# Reshaping a minibinder for AtoC

The starting design is a helical minibinder of 79 residues that rests its second and third helices against the acetoacetate metabolism regulatory protein AtoC from Euryarchaeota. The target sequence may represent just one domain of that protein.

Target sequence: MVKVLIAEDYLELLDFYKISLGYELLLAKDGDEALEMYIKHKPDIVLMDLKLPKKDGIEVTKEILKIDPDARIVAITAYGYLGPKALEVGAKDVIRKPFKISELNDLISKYAKKQN

Starting design: MIDEMIAELERFANDPGPVQKVRDRGESFRQLLEMFKGLLGDDPEEPLNPMNQRILRAVLEGRRELRRKVREARAAAAQ

Predicted complex (target, then binder):
């Protein structure tokens, strides 16, 4: 089962993911938690909201890729100007809010590390 | 009835005045609403299943929280 780390600070949206997605989920409420969970659990893909409290998502993306250059990180943002910045630091792709569940599932299928 | 509720939620989420003052939370609520819309089946008259009822409650809590934040932002601006 694909292990997915989602970094998002809006609790109602996290609850939605928990109820509706069929992956093994790691849910982080801020950038510090996201980094800690990545190091501890090595998820197959990270869905990184770029507007996180404490440590922003672009900084966390950079730090994760420093530790694991093979990390699969897809950025999530409502703000178009942040997409190019996330790609510049090594995110695999960017998805704009609002997006459909099907679009999220397609990205996970496309970018998550494959299991052997 | 669900159709009218969705339309009202969309008008609220897209209101540039109130929601703009709490922009990041407004965008997160819009995402929650879009995900909920994607769970609805092709038959809009079909009653919500129990899982979708739980998700609807989360959407309504999100609207309630956002309305409160908008009210607080308006009060702060009015001094």
């Amino acid at each position: 089962m694909v292990k997915v780390l989602i970094a998002e600070d809006y609790l109602e949206l996290l609850d939605f993911y928990k109820i509706s997605l069929g992956y093994e989920l790691l849910l982080a409420k801020d950038g510090d938690e996201a980094l800690e969970m990545y190091i501890k659990h090595k998820p197959d893909i990270v869905l990184m909201d770029l507007k996180l409290p404490k440590k922003d998502g672009i900084e966390v993306t950079k730090e994760i890729l420093k530790i694991d250059p093979d990390a699969r990180i897809v950025a999530i943002t409502a703000y178009g100007y942040l997409g190019p910045k996330a790609l510049e630091v090594g995110a695999k792709d960017v998805i704009r809010k609002p997006f459909k569940i099907s679009e999220l599932n397609d990205l996970i299928s496309k970018y998550a590390k494959k299991q052997n | 009835m669900i159709d009218e509720m969705i339309a009202e939620l969309e008008r609220f989420a897209n209101d540039p005045g109130p929601v703009q003052k709490v922009r990041d939370r407004g965008e997160s609520f819009r995402q929650l609403l879009e995900m909920f819309k994607g769970l609805l089946g092709d038959d809009p008259e079909e009653p919500l299943n129990p899982m979708n009822q739980r998700i609807l409650r989360a959407v309504l809590e999100g609207r309630r929280e956002l309305r409160r934040k908008v009210r607080e932002a308006r009060a702060a601006a009015a001094q």

All structures and binding outcomes here are computed predictions, and none is measured in the lab.

On binder helix 2, L32, M35 and L39 cover a hydrophobic patch around target F16, while R25 and S28 meet target Y10 and Q31 reaches the target's K97 to F99 loop. On helix 3, M51, R54 and I55 gather around target I19.

## A to V at position 58

A58, on binder helix 3, only grazes target E12. What does a larger, branched side chain do here?

The modelled interface improves greatly, and this candidate becomes the best design so far. V58 rests against target E12 and D15, although binder M51 eases away from target I19. Valine probably fills space that alanine leaves empty.

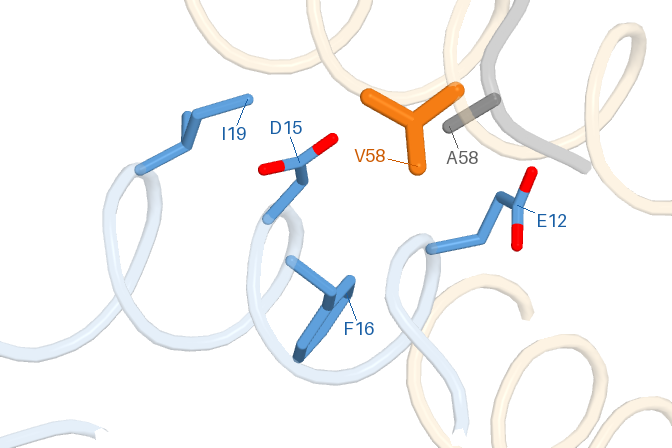
A to V at position 58 near target E12 and D15, with the old side chain gray, the new one orange and target residues blue. Dashes in these pictures mark polar contacts in a single prediction; a bond that most other predictions lack is treated as absent in the text.

## F to Y at position 29, Q to F at position 31

On binder helix 2, F29 touches target Y10, while Q31 contacts target L13 and K97 to F99 and hydrogen bonds to the F99 backbone. How do tyrosine and phenylalanine compare?

The pair is predicted to be harmless but no advance, and is not kept. F31 has the same neighbors without the hydrogen bond, Y29 draws back from target Y10, and binder L32 and E34 lose touch with target L13 and P98, respectively. The new ring's packing may offset these losses.

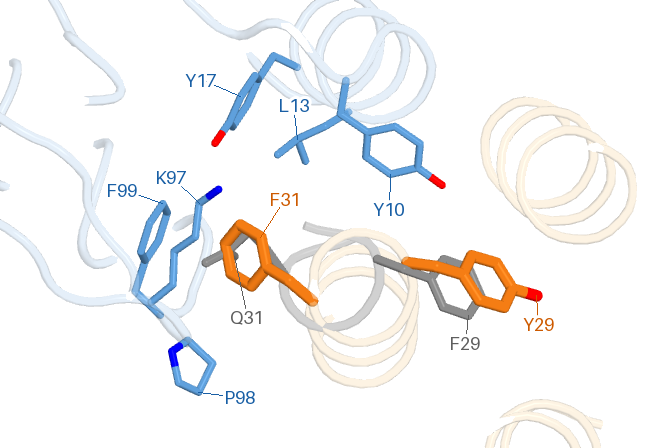
Q to F at position 31 and F to Y at position 29, with target Y10, L13 and K97 to F99.

## V to E at position 58

Binder V58 lies against target E12 and D15. What happens with a charge in that space?

Glutamate is predicted to be very harmful, leaving the binder with no reliable placement. Repulsion from the two acidic target residues is the likely cause.

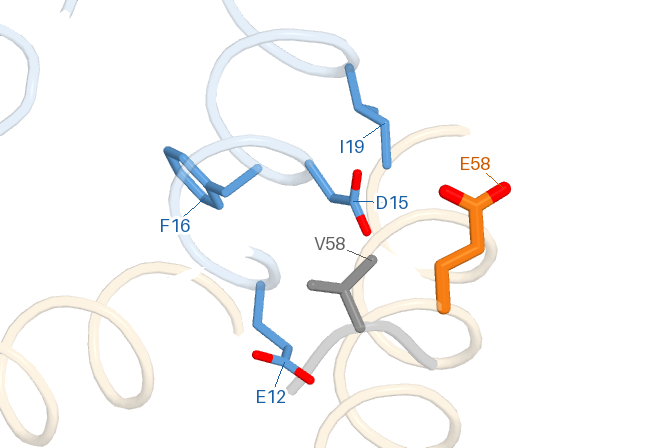
V to E at position 58, laid onto the earlier design's pose beside target E12 and D15.

## I to L at position 6, F to R at position 29

I6, on binder helix 1, has no consistent target contact, and F29 leans on target Y10. How does the design respond to leucine and arginine?

Together they are computed to be strongly unfavorable, and the binding pose becomes uncertain. Losing the ring beside target Y10 may matter, but so may altered packing within the binder at position 6.

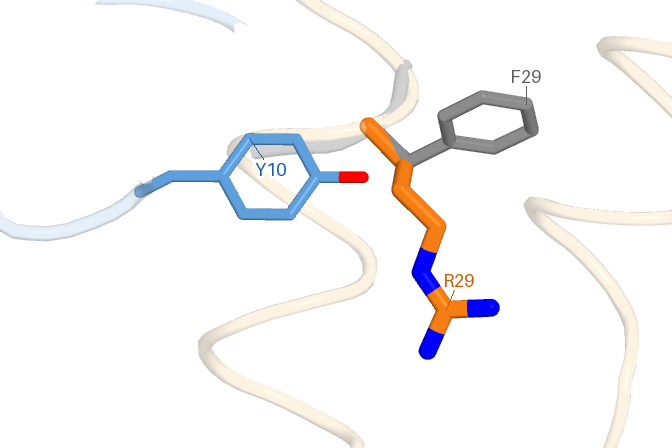
F to R at position 29, next to target Y10.

## E to L at position 34, F to L at position 36

On binder helix 2, E34 contacts target P98 and F36 brushes target F16. What if both are leucine?

The modelled interface deteriorates sharply, with no dependable pose to inspect. Such modest original contacts do not explain this, though F36 might help support the binder's own fold.

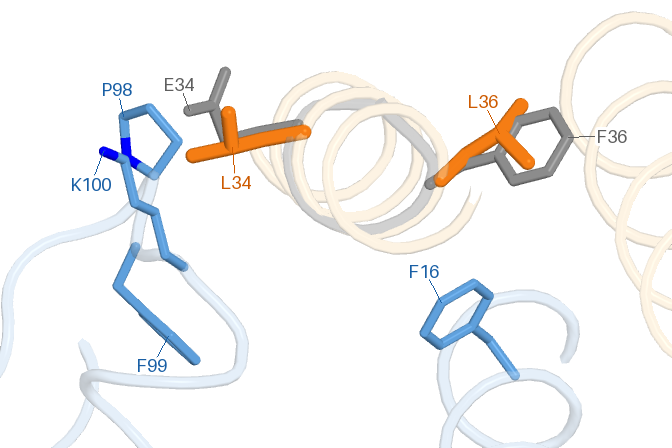
E to L at position 34 and F to L at position 36, with target F16 and P98.

## D to P at position 24, Q to A at position 31

Binder D24 hydrogen bonds to target Y79, and binder Q31 to the backbone of target F99. What follows from proline and alanine at these sites?

The changes are predicted to destabilize the complex severely, and its arrangement is left in doubt. Alanine probably cannot reach the target loop, and proline may disturb helix 2. Either could be responsible.

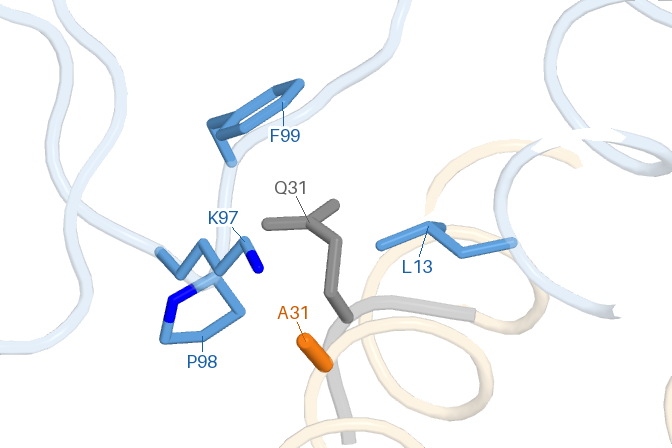
Q to A at position 31, with target L13 and K97 to F99.

## L to R at position 32, I to M at position 55

Binder L32 nestles among target Y10, L13 and F16, and binder I55 lies against target F16 and I19. How do arginine and methionine fare?

This candidate is computed to be highly unfavorable and cannot be placed with confidence. Burying a charge in the hydrophobic patch is a plausible cause, although methionine's share is unknown.

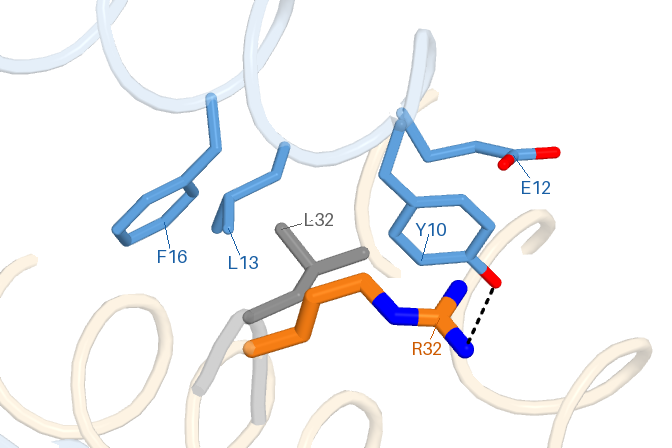
L to R at position 32, among target Y10, E12, L13 and F16.

## D to M at position 24

Binder D24, early in helix 2, touches and hydrogen bonds to target Y79. Does a nonpolar replacement make a difference?

Methionine is predicted to be harmless, with no clear gain, so D24 stays. M24 trades target Y79 for contact with target K51, which suggests that this hydrogen bond is dispensable.

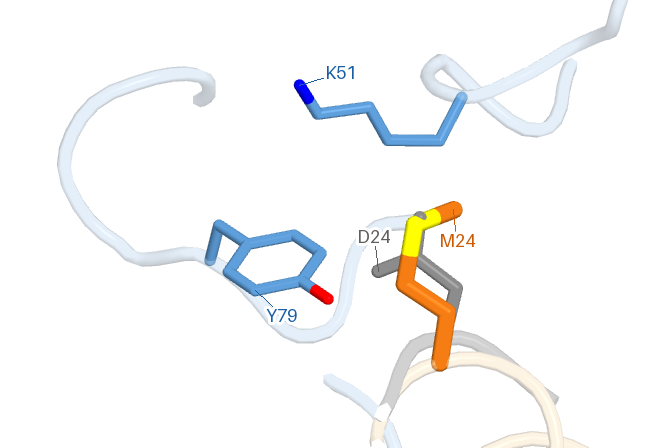
D to M at position 24, with target K51 and Y79.

## R to M at position 30, R to W at position 54

Binder R30 rests on target P98, and binder R54 on target I19. What comes of making both hydrophobic?

The pair is predicted to be very harmful, and no trustworthy pose emerges. Tryptophan may be too bulky here, and removing two positive charges could also matter against a partly acidic target face.

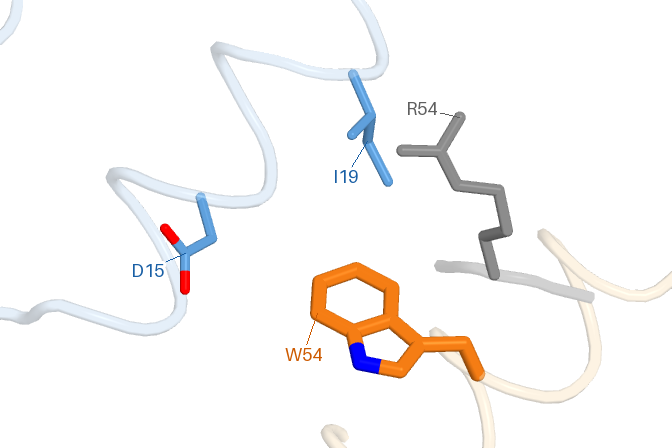
R to W at position 54, near target D15 and I19.

## R to L at position 30, M to E at position 51

Binder R30 meets target P98, while binder M51 skims target I19 and S20. What do leucine and glutamate bring?

The modelled interface deteriorates greatly. E51 does reach target I19, but L30 hardly meets target P98, and binder L32 loses target Y10. Poorer packing along helix 2 or the more negative charge could be to blame.

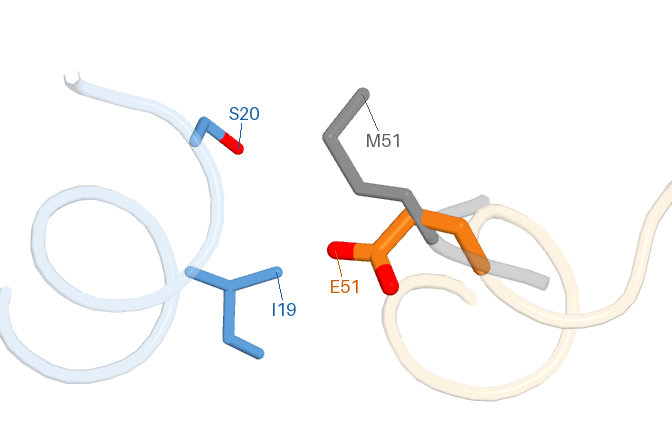
M to E at position 51, beside target I19 and S20.

## S to W at position 28, L to V at position 32

Binder S28 sits against target Y10, a helical turn from L32, which touches target Y10, L13 and F16. What if the first grows and the second shrinks?

The combination is predicted to destabilize the complex heavily, leaving its geometry unresolved. Tryptophan may crowd target Y10, while valine may fall short of the hydrophobic patch.

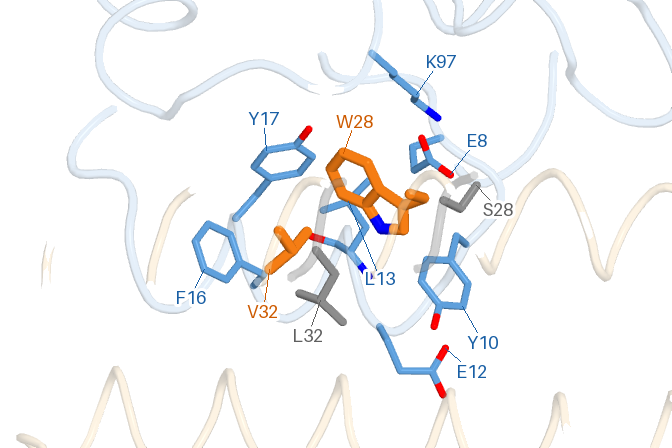
S to W at position 28 and L to V at position 32, laid onto the earlier design's pose with target Y10, L13 and F16.

## S to F at position 28

Here binder S28, the neighbor of target Y10, changes alone. How does a ring behave with binder L32 intact?

It too is computed to be strongly unfavorable, with no convincing pose. Both aromatic replacements fit the idea that this site has little room to spare.

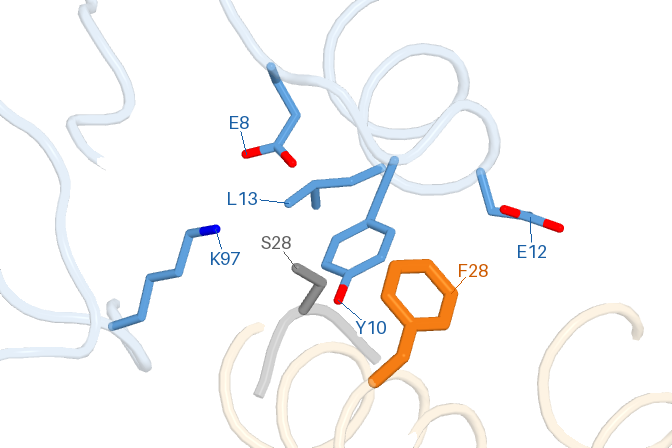
S to F at position 28, with target E8, Y10, L13 and K97.

## E to F at position 27, L to W at position 32

Binder E27 contacts target A78, and binder L32 fills the space by target Y10, L13 and F16. What is the effect of two aromatics?

They are predicted to be very harmful, and the binder's position becomes unclear. Tryptophan may overfill a leucine-sized space, though position 32 never changes alone.

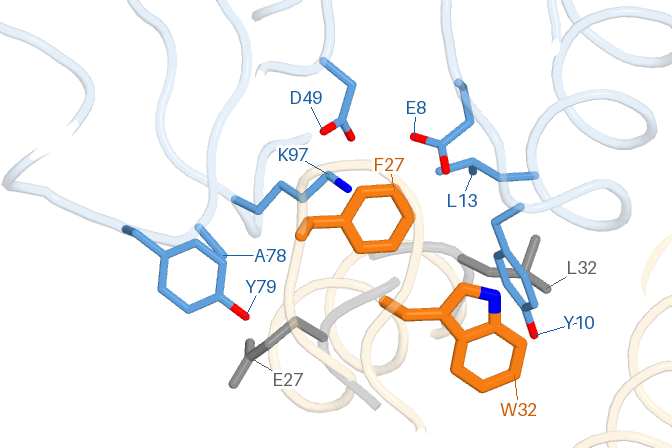
L to W at position 32 and E to F at position 27, laid onto the earlier design's pose with target Y10, L13 and A78.

## F to H at position 29, E to R at position 61

Binder F29 touches target Y10, and E61 on helix 3 lies near the similarly charged target E12. What do a polar ring and a reversed charge do?

The modelled interface improves, making this the best design so far. H29 keeps contact with target Y10 and adds a hydrogen bond, R61 forms salt bridges with target E12 and D15, and binder L32 slips off target L13. Turning repulsion into attraction probably helps, but the credit cannot be divided between the changes.

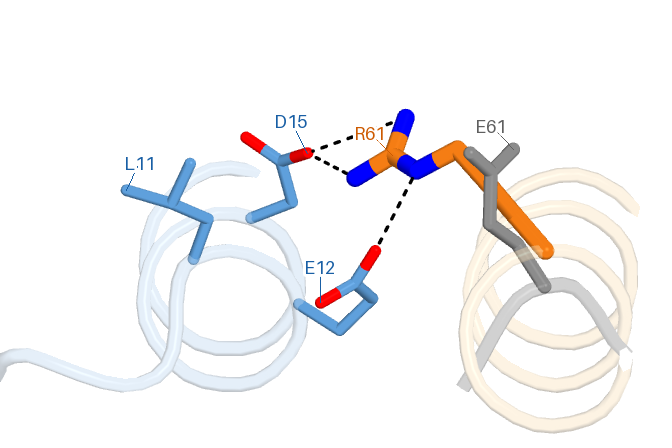
E to R at position 61, with target L11, E12 and D15.

## M to R at position 51, R to Y at position 54

Binder M51 lightly touches target I19 and S20, and binder R54 lies along I19. How do arginine and tyrosine suit this end of helix 3?

The pair is computed to be unfavorable and is dropped. Both new residues contact target I19, and binder L32 regains target L13, so the contacts do not explain the decline.

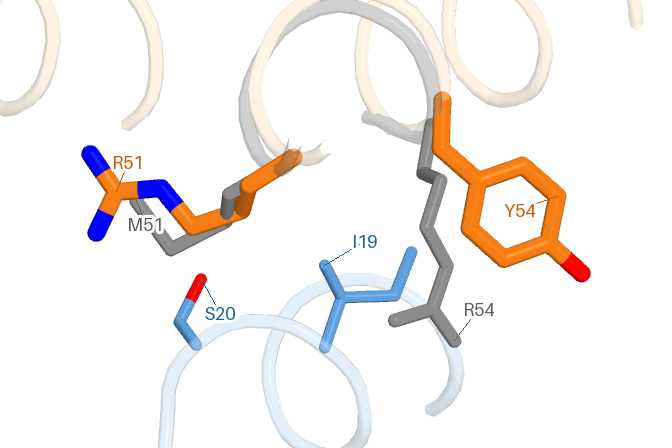
M to R at position 51 and R to Y at position 54, with target I19 and S20.

## R to A at position 54, I to Y at position 55

Binder R54 and I55 share target I19, and I55 also meets target F16. What happens when bulk shifts from position 54 to 55?

This is predicted to destabilize the complex greatly. Yet those contacts persist, Y55 hydrogen bonds to target S20, and binder L32 regains target L13. The contacts offer no clear cause, though tyrosine may fit less comfortably than isoleucine.

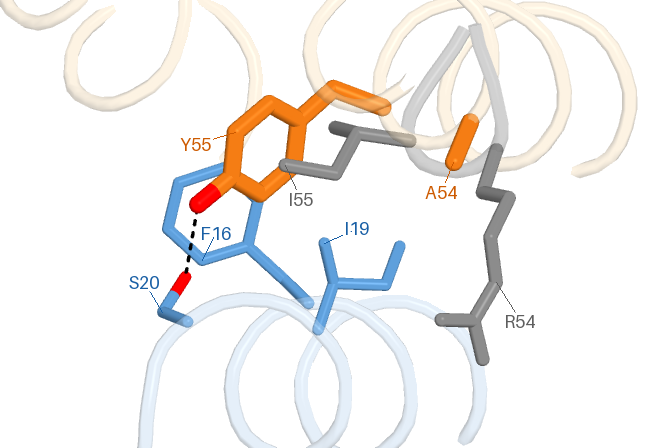
I to Y at position 55 and R to A at position 54, with target F16, I19 and S20.

## F to L at position 36, I to Y at position 55

Binder F36 just reaches target F16, while binder I55 spans target F16 and I19. Does tyrosine behave differently with another partner?

Again the modelled interface deteriorates sharply. L36 still only brushes target F16, Y55 bonds to target S20, and binder M51 moves onto target I19. Both changes also appear in other poorly faring pairs, so either is suspect.

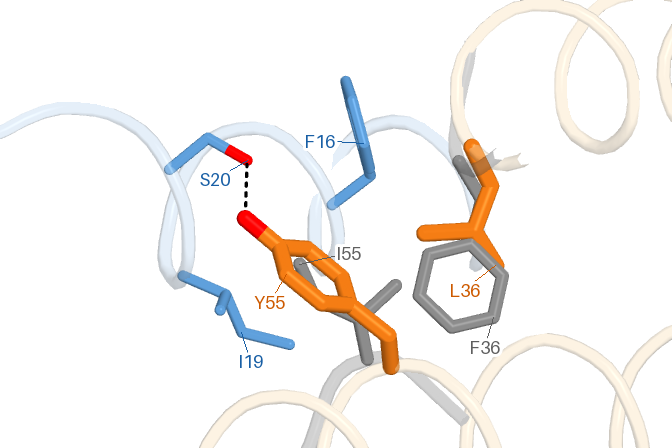
I to Y at position 55 and F to L at position 36, with target F16, I19 and S20.

## L to A at position 9, P to L at position 18

Neither L9 on binder helix 1 nor P18 in the following loop touches the target consistently. Do changes here register?

The pair is predicted to be helpful and is kept. Neither new residue makes a steady target contact, but binder L32 regains target L13. An indirect adjustment of the fold is possible, though the contacts do not establish it.

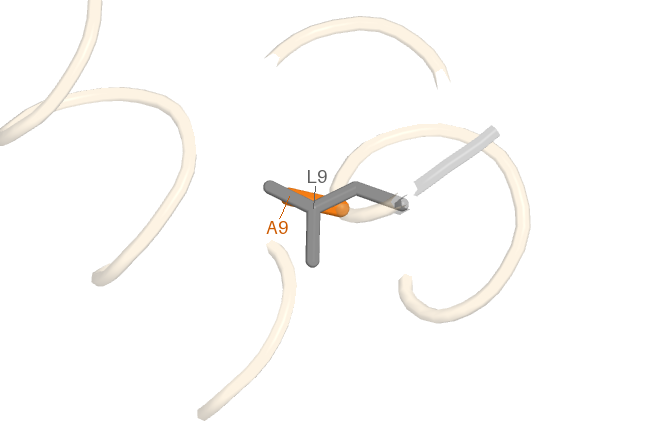
L to A at position 9, with no target residue close enough to draw.

## The resulting design and the target's preferences

That last candidate is the best overall. It carries A to V at position 58, F to H at position 29, E to R at position 61, L to A at position 9 and P to L at position 18. Its interface is confidently modelled and computed to be far more favorable than the starting one.

Final design: MIDEMIAEAERFANDPGLVQKVRDRGESHRQLLEMFKGLLGDDPEEPLNPMNQRILRVVLRGRRELRRKVREARAAAAQ

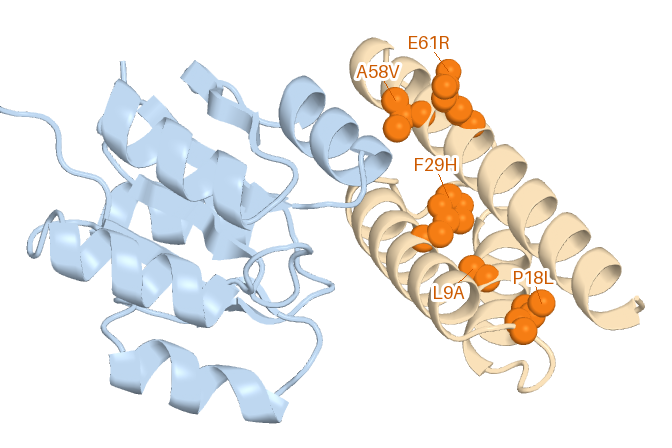
The final complex, with the target pale blue, the binder pale orange and side chains that differ from the start as orange spheres.

The predictions favor a hydrophobic center, with binder L32, M35, L39 and I55 covering the patch formed by target L13, F16 and I19. Beside target Y10, they favor a small residue at binder position 28 and appear to suit a ring such as histidine at 29. Binder Q31, which ends up hydrogen bonded to target K97, and E34 hold the neighboring target loop, while binder R54 covers target I19.

Facing the acidic target E12 and D15, valine at binder position 58 gives the clearest predicted gain from a single change, and arginine at 61 belongs to a favorable pair. The predictions argue against an acid at 58 or a bulky ring at 28. Less directly, since the evidence comes from paired changes, they also discourage replacing binder R30, L32, F36, R54 or I55. Overall, they favor snug packing and complementary charge over extra bulk.